# Swaps in a nanobody against a mycobacterial DUF1876 domain-containing protein

The target was a DUF1876 domain-containing protein from Mycobacterium: MTNTITPPADARRVYPWEFDSTGRSRWFDGSACTAGPATMTITGRQYDDGTVLRGVTLQLGDAELLDADEARCLAGVLLAAAGELDRLTPSPGTDRR

The starting nanobody, numbered sequentially along its chain: QVQLVESGGGLVQPGGSLRLSCAASGFTLSKYENYWVRQAPGKGPEWLSHMSAGGGTTKYTDSVKGRFTISRDNAKNTLYLQMNSLKPDDTAVYYCVANRFARGLPKYWGQGTQVTVSS

Folding the sequences together gives this model.
Amino acid sequence: MTNTITPPADARRVYPWEFDSTGRSRWFDGSACTAGPATMTITGRQYDDGTVLRGVTLQLGDAELLDADEARCLAGVLLAAAGELDRLTPSPGTDRR
Amino acid sequence: QVQLVESGGGLVQPGGSLRLSCAASGFTLSKYENYWVRQAPGKGPEWLSHMSAGGGTTKYTDSVKGRFTISRDNAKNTLYLQMNSLKPDDTAVYYCVANRFARGLPKYWGQGTQVTVSS
Repeated sequence: MTNTITPPADARRVYPWEFDSTGRSRWFDGSACTAGPATMTITGRQYDDGTVLRGVTLQLGDAELLDADEARCLAGVLLAAAGELDRLTPSPGTDRR
Repeated sequence: QVQLVESGGGLVQPGGSLRLSCAASGFTLSKYENYWVRQAPGKGPEWLSHMSAGGGTTKYTDSVKGRFTISRDNAKNTLYLQMNSLKPDDTAVYYCVANRFARGLPKYWGQGTQVTVSS
């Protein structure tokens, strides 16, 4: 095999391939943003059949307290992240027109 | 309170079939990477099948391709493994495994269900 699977264009960081007896896949991170103690990342997984799956992951520390401004900021960041996922994920039915 | 409970194991003759179930509680299976893993006596774990979050990709190890089928019923939050053409070498404890869609977090494991294939 002289070619490798190209990382997705939106990947900001690509992690090593993980192998098991069913095949291989790798994690990648897309854009990330913080809102107070919260970190949001577009998290993706690229599979060896060419399939790419993406989602928004939210990381908070233990029992984090948000004040009202932090809560509003997080809401805005979440809405932006959902929009980014929509742009990166084709609609069901695969129509490209 | 996260839990995975396997069922459907038992004693079966070679060539027979079994359907394993894995009922999940405390989380939504379709948002996780789902696996079936088996462990035979004196051997390491063998990862048999993988269903990606959302169900877009399914994978199998070579030893079970064409014989085993992974599926999921999202309304019941239950993962299945249909096992056909069973062989004595398939004798093992079968585990359901779920991994969050995030790197580096611990996987959830069920307690396992015994499958015995004897001639």

Every structure here was modelled, and computation rather than experiment decided whether a swap strengthened binding, weakened it or left it alone.

## p.Phe101Asn

Let's begin in the binder's CDR3 with p.Phe101Asn, which came out behind the starting design in the prediction. Phe101 had rested against the target's Trp27, Thr43, Gly44, Arg45, Leu53 and Arg54, a patch of strand surface. With asparagine, the model could not place the binder reliably. A small polar amide was presumably a poor substitute for a broad, greasy ring.

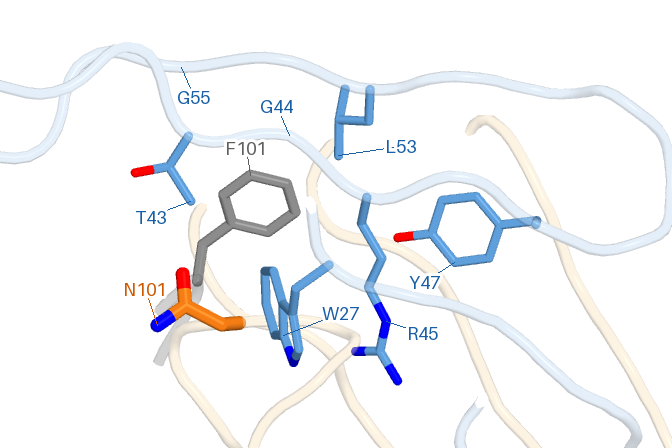
The p.Phe101Asn variant laid onto the earlier pose near target Trp27, Arg45 and Leu53, with the old side chain gray, the new one orange and target residues blue. Throughout, dashed lines are the polar contacts of just the one model drawn; a bond that most other predictions lack is treated as absent in the text.

## p.Ala53Phe and p.Thr57Ile

This pair of CDR2 swaps came out ahead in the prediction. The binder's Ala53 had only grazed target Tyr47 and Leu53, whereas phenylalanine settled against Leu53 and Arg54. Binder Thr57 gave up a hydrogen bond to target Thr51, and its replacement, isoleucine, leaned on Tyr47, Thr51 and Leu53. Binder Ser52 lost its packing on Tyr47.

Covering more of this largely hydrophobic surface probably outweighed those losses, though we cannot divide the credit between the swaps. This candidate became the current lead.

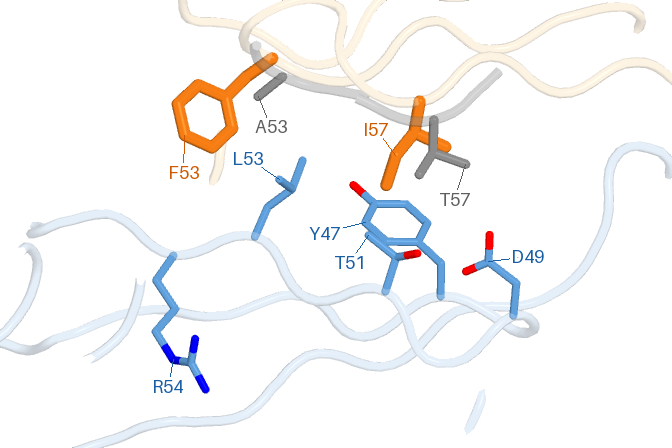
The p.Ala53Phe and p.Thr57Ile swaps beside target Tyr47, Thr51, Leu53 and Arg54.

## p.Tyr35His and p.Phe53Leu

Together, p.Tyr35His in CDR1 and p.Phe53Leu in CDR2 came out behind the current lead in the prediction. Binder Tyr35 had hydrogen-bonded to target Arg45, and binder Phe53 had covered target Leu53 and Arg54. Histidine has less reach than tyrosine, and leucine less surface than phenylalanine, so either could have mattered. No trustworthy pose emerged to tell us which.

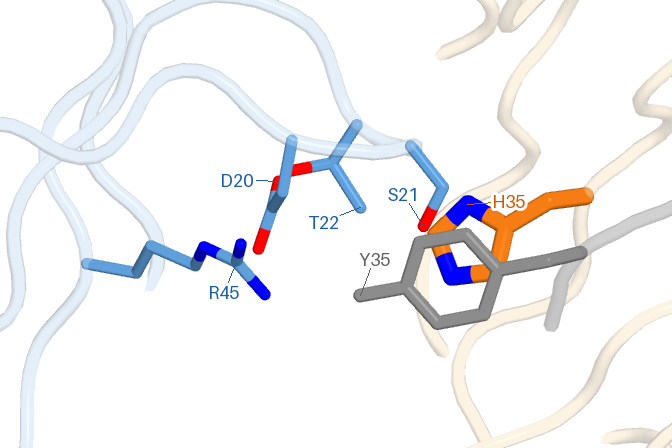
The p.Tyr35His swap with target Asp20, Ser21, Thr22 and Arg45.

## p.Arg103Thr

Back in CDR3, p.Arg103Thr also fell behind in the prediction. The arginine had lain against the target's Tyr15 and Trp27, and threonine hardly reached either ring. Elsewhere, binder Glu33 picked up contact with Trp27, but Tyr35 and Phe101 lost their interactions with target Arg45, and binder Lys59 lost a salt bridge to target Asp49. The cost may therefore have been spread well beyond the swapped residue.

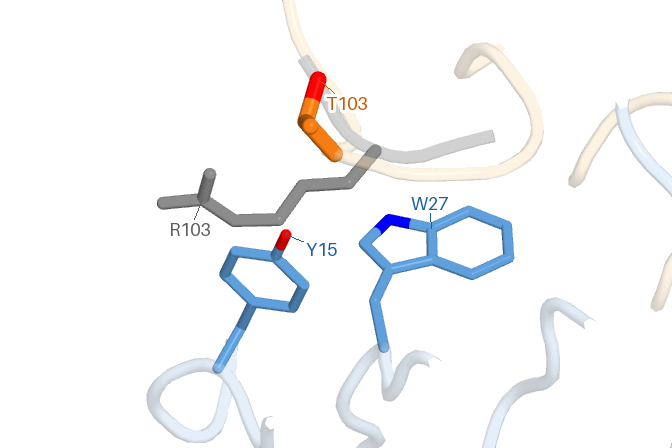
The p.Arg103Thr swap next to target Tyr15 and Trp27.

## p.Tyr35His, p.Ser52Met, p.Phe101Tyr and p.Ala102Leu

With these swaps across all three CDRs, the candidate came out far behind in the prediction. The binder's Ser52 had been just brushing target Tyr47 and Leu53, and Ala102 just brushing Trp27 and Thr43. Both became bulkier, while the Phe101 ring gained a hydroxyl and Tyr35, the partner of target Arg45, was shortened. Crowding was one possibility, but without a dependable pose no single swap could be blamed.

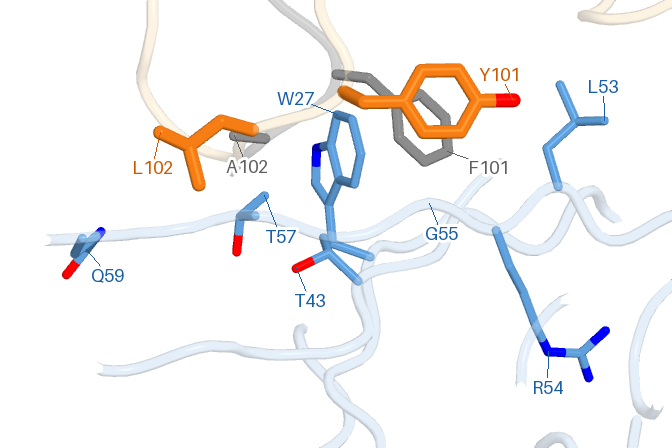
The p.Phe101Tyr and p.Ala102Leu swaps among target Trp27, Thr43, Leu53 and Arg54.

## p.Arg100Ile and p.Phe101Asn

The prediction put these neighbouring CDR3 swaps behind the current lead. Binder Arg100 had only skimmed target Trp27, and isoleucine made no lasting contact. This time we could see Asn101 in a pose, and all that remained of phenylalanine's broad footprint was a faint touch on Trp27.

The binder's Glu33, His50 and Ser52 gained some packing, but Tyr35, Lys59 and Arg103 each lost an interaction. Given the first candidate, losing the ring was the likelier cause.

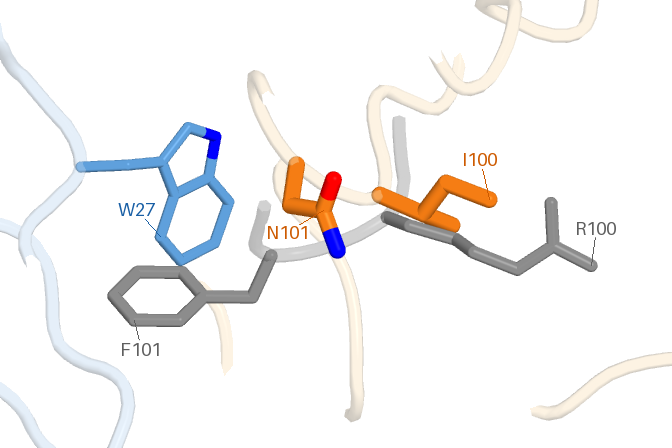
The p.Arg100Ile and p.Phe101Asn swaps near target Trp27, with the old binder laid onto the new pose.

## p.Asn99Glu

On its own, p.Asn99Glu in CDR3 came out ahead in the prediction. Asparagine had made only glancing contact with target Trp27. Glutamate formed a salt bridge with target Arg45, which was already paired with the binder's Glu33.

Notice that the new carboxylate also sat near target Glu18, a like charge, and that binder Lys59 lost its salt bridge to Asp49. Apparently a second acidic partner for Arg45 was worth more than both drawbacks. This candidate took over as the current lead.

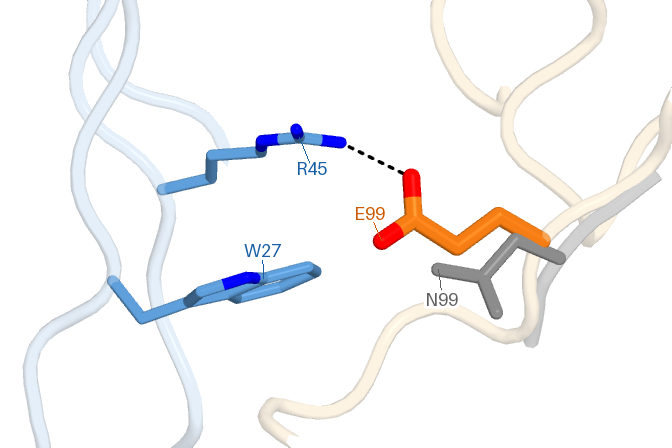
The p.Asn99Glu swap with target Trp27 and Arg45.

## p.Lys59Ala and p.Arg103Pro

Combining p.Lys59Ala in CDR2 with p.Arg103Pro in CDR3 left the candidate about level in the prediction. Binder Lys59 had touched target Thr22 and hydrogen-bonded to the backbone of Arg24, while alanine kept only a light touch on Thr22. Proline took over arginine's packing on target Tyr15 and Trp27, as its ring often does against aromatic faces. The current lead stayed in place.

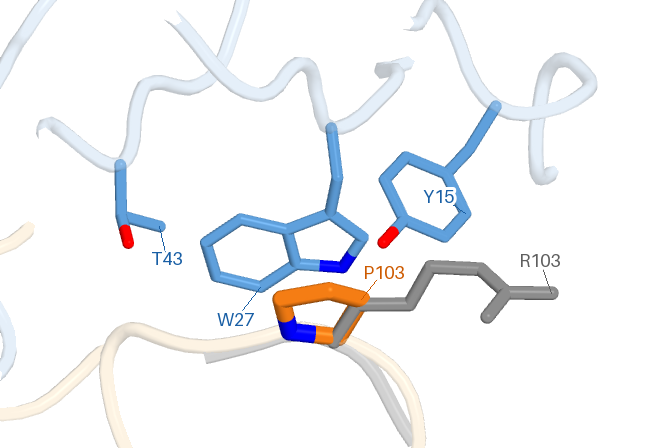
The p.Arg103Pro swap near target Tyr15, Trp27 and Thr43.

## p.Arg103Pro

Taken alone, p.Arg103Pro again drew roughly level with the current lead in the prediction, and was not adopted. Proline still sat against target Tyr15 and Trp27, so a positive charge seemed unnecessary here. And since the result was similar with or without binder Lys59, that lysine's hydrogen bond probably contributed little.

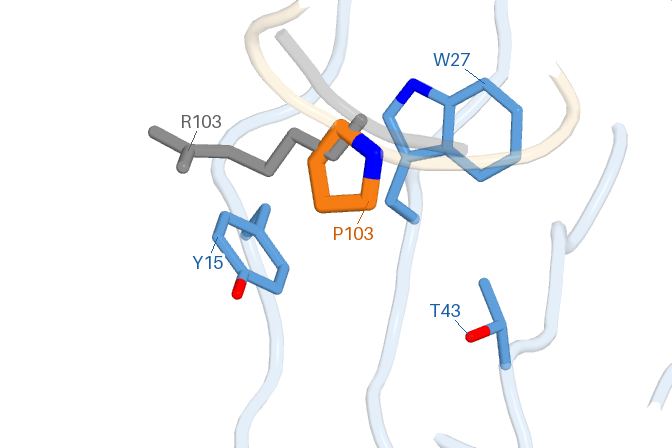
Proline from p.Arg103Pro with target Tyr15, Trp27 and Thr43.

## p.Arg103Gly

At the same position, p.Arg103Gly came out behind in the prediction. With no side chain, glycine scarcely met target Tyr15 and Trp27. Binder Phe101 also slipped off target Gly44, Arg45 and Leu53, although Glu33 and His50 gained packing elsewhere. One reading is that a more flexible CDR3 held its phenylalanine less securely.

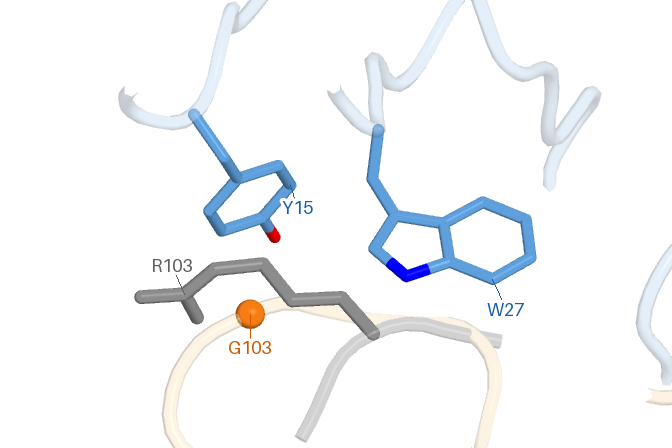
The p.Arg103Gly swap beside target Tyr15 and Trp27.

## p.Glu33Asp, p.Ser52Thr, p.Ile57Val and p.Arg100Ile

This set, spanning all three CDRs, ended up behind in the prediction. Binder Asp33 kept glutamate's salt bridge to target Arg45 and hydrogen bond to Tyr47, but no longer packed against the arginine. Binder Val57 held on to target Thr51 while losing Tyr47 and Leu53, which binder Thr52 now contacted more fully than serine had. Ile100, like the arginine before it, only grazed target Trp27.

Binder His50 gained contact with Thr22, and Tyr35 lost its bond to Arg45. Shortening the side chains at 33 and 57 may have loosened the fit, but neither swap was isolated.

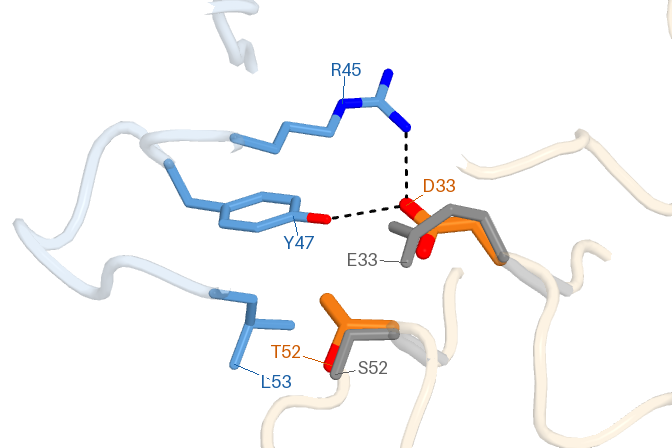
The p.Glu33Asp and p.Ser52Thr swaps with target Arg45, Tyr47 and Leu53.

## p.Ser52Thr and p.Phe101Asn

In the prediction, p.Ser52Thr with p.Phe101Asn came out far behind. The current lead had binder Ser52 at the edge of target Tyr47 and Leu53, and Phe101 spread over the patch around Trp27. The candidate had no convincing pose. Suspicion fell mainly on Asn101, which had already done harm alone, though threonine may have added to the damage.

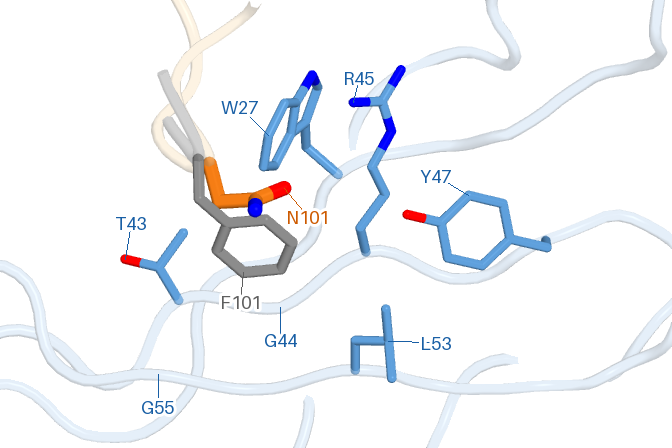
The p.Phe101Asn swap amid target Trp27, Thr43, Arg45 and Leu53.

## p.Glu99Asn and p.Arg103Leu

These CDR3 swaps landed far behind in the prediction. Returning binder position 99 to asparagine removed its salt bridge to target Arg45, and Leu103 packed on target Tyr15 but not Trp27. The binder's Tyr35 and Phe101 also let go of Arg45, and Phe101 of Gly44. New packing by Glu33, His50 and Phe53 evidently did not compensate. Undoing the earlier gain at 99 probably explained part of the drop.

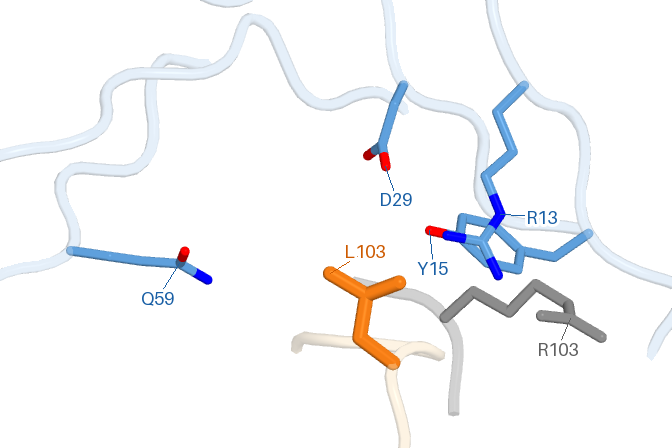
The p.Arg103Leu swap near target Arg13, Tyr15 and Asp29, with the old binder laid onto the new pose.

## p.Glu33Asp, p.Ile57Thr, p.Ala102Ser and p.Arg103Gly

Here too the candidate came out far behind in the prediction. Binder Asp33 again kept its polar bonds but lost packing on target Arg45. Binder Thr57 retained target Tyr47 without Thr51 or Leu53, and Gly103 kept just a trace of contact with Trp27. Ser102 remained as marginal as alanine, and His50 gained target Thr22. Glycine had already been costly alone, and thinner packing in CDR1 and CDR2 plausibly compounded that.

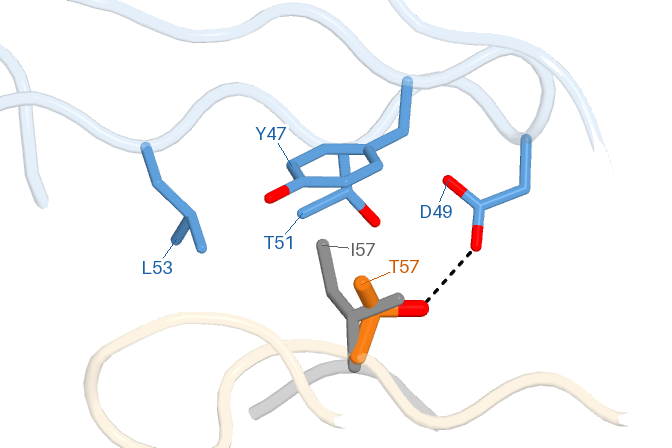
The p.Ile57Thr swap with target Tyr47, Thr51 and Leu53.

## p.Gly54Asn, p.Lys59Ala, p.Arg103Pro and p.Leu105Gly

These swaps in CDR2 and CDR3 came out ahead in the prediction, and all were carried into the current lead. Binder Gly54 had made no consistent contact, whereas asparagine rested on target Leu53. Ala59 packed on target Thr22 without lysine's hydrogen bond, Pro103 maintained contact with Tyr15 and Trp27, and binder Glu33 gained packing on Tyr47. Neither leucine nor glycine at binder position 105 engaged the target steadily.

Remember that Ala59 and Pro103 together had been neutral. That pointed to Asn54, Gly105 or the combination, although the contacts offered no explanation for any effect of Gly105.

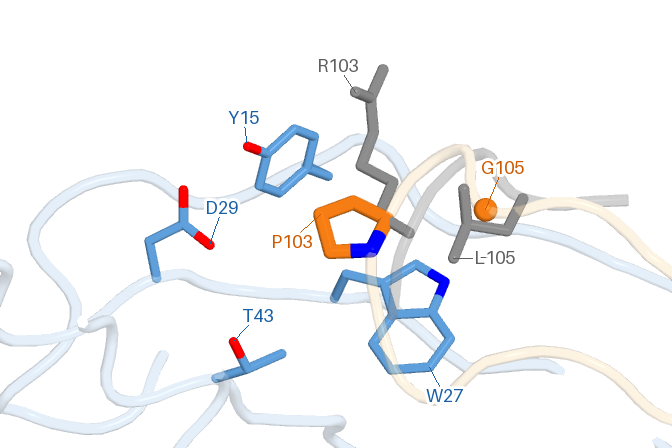
The p.Arg103Pro and p.Leu105Gly swaps with target Tyr15, Trp27, Asp29 and Thr43.

## p.Pro103Leu

The single swap p.Pro103Leu came out far behind the current lead in the prediction. Yet leucine packed on target Tyr15 and Trp27, as proline had, so the local contacts did not explain it. The losses lay further off, where binder Glu33 stopped packing on target Arg45 and Tyr47, and binder Ser52 on Tyr47. Perhaps the branched side chain reached the rings only by shifting the binder.

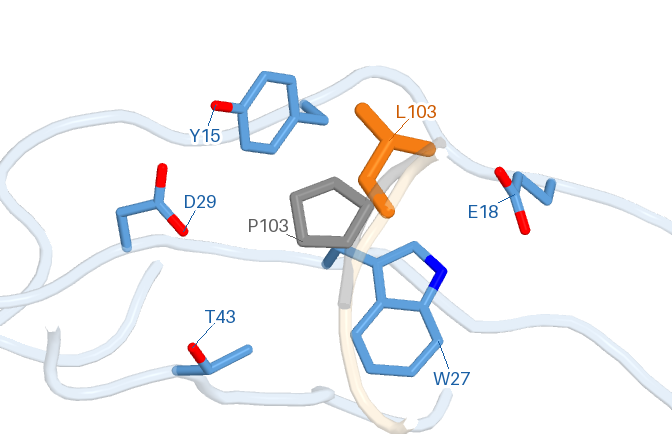
The p.Pro103Leu swap near target Tyr15, Glu18 and Trp27.

## What the predictions favored

The best design overall carried p.Ala53Phe, p.Gly54Asn, p.Thr57Ile, p.Lys59Ala, p.Asn99Glu, p.Arg103Pro and p.Leu105Gly. It came out far ahead of the start in the prediction, with moderate confidence in its modelled interface.

Its sequence was: QVQLVESGGGLVQPGGSLRLSCAASGFTLSKYENYWVRQAPGKGPEWLSHMSFNGGITAYTDSVKGRFTISRDNAKNTLYLQMNSLKPDDTAVYYCVAERFAPGGPKYWGQGTQVTVSS

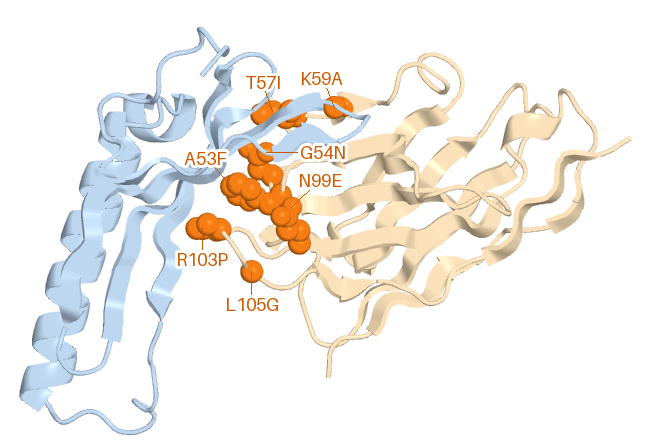
The whole final complex, with the target pale blue, the binder pale orange and side chains that differ from the start as orange spheres.

So what did this target want? The predictions favored phenylalanine at binder position 101, spread over the target's strands from Trp27 to Leu53. They favored surrounding target Arg45 with glutamates at 33 and 99 and a hydrogen bond from Tyr35. In CDR2, they favored large hydrophobic side chains, Phe53 and Ile57, on the surface around target Tyr47 and Leu53, with His50, Ser52 and Asn54 alongside. Against target Tyr15 and Trp27, either proline or arginine served at binder position 103.

Binder position 59 needed no charge. The framework's Trp47 and Thr61 contacted the target around Asp20 and Ser21, but were never varied.

The clearest things to avoid were asparagine at 101 and threonine, glycine or leucine at 103. Shorter side chains at 33, 35 and 57 also accompanied predicted losses, though only in combination with other swaps.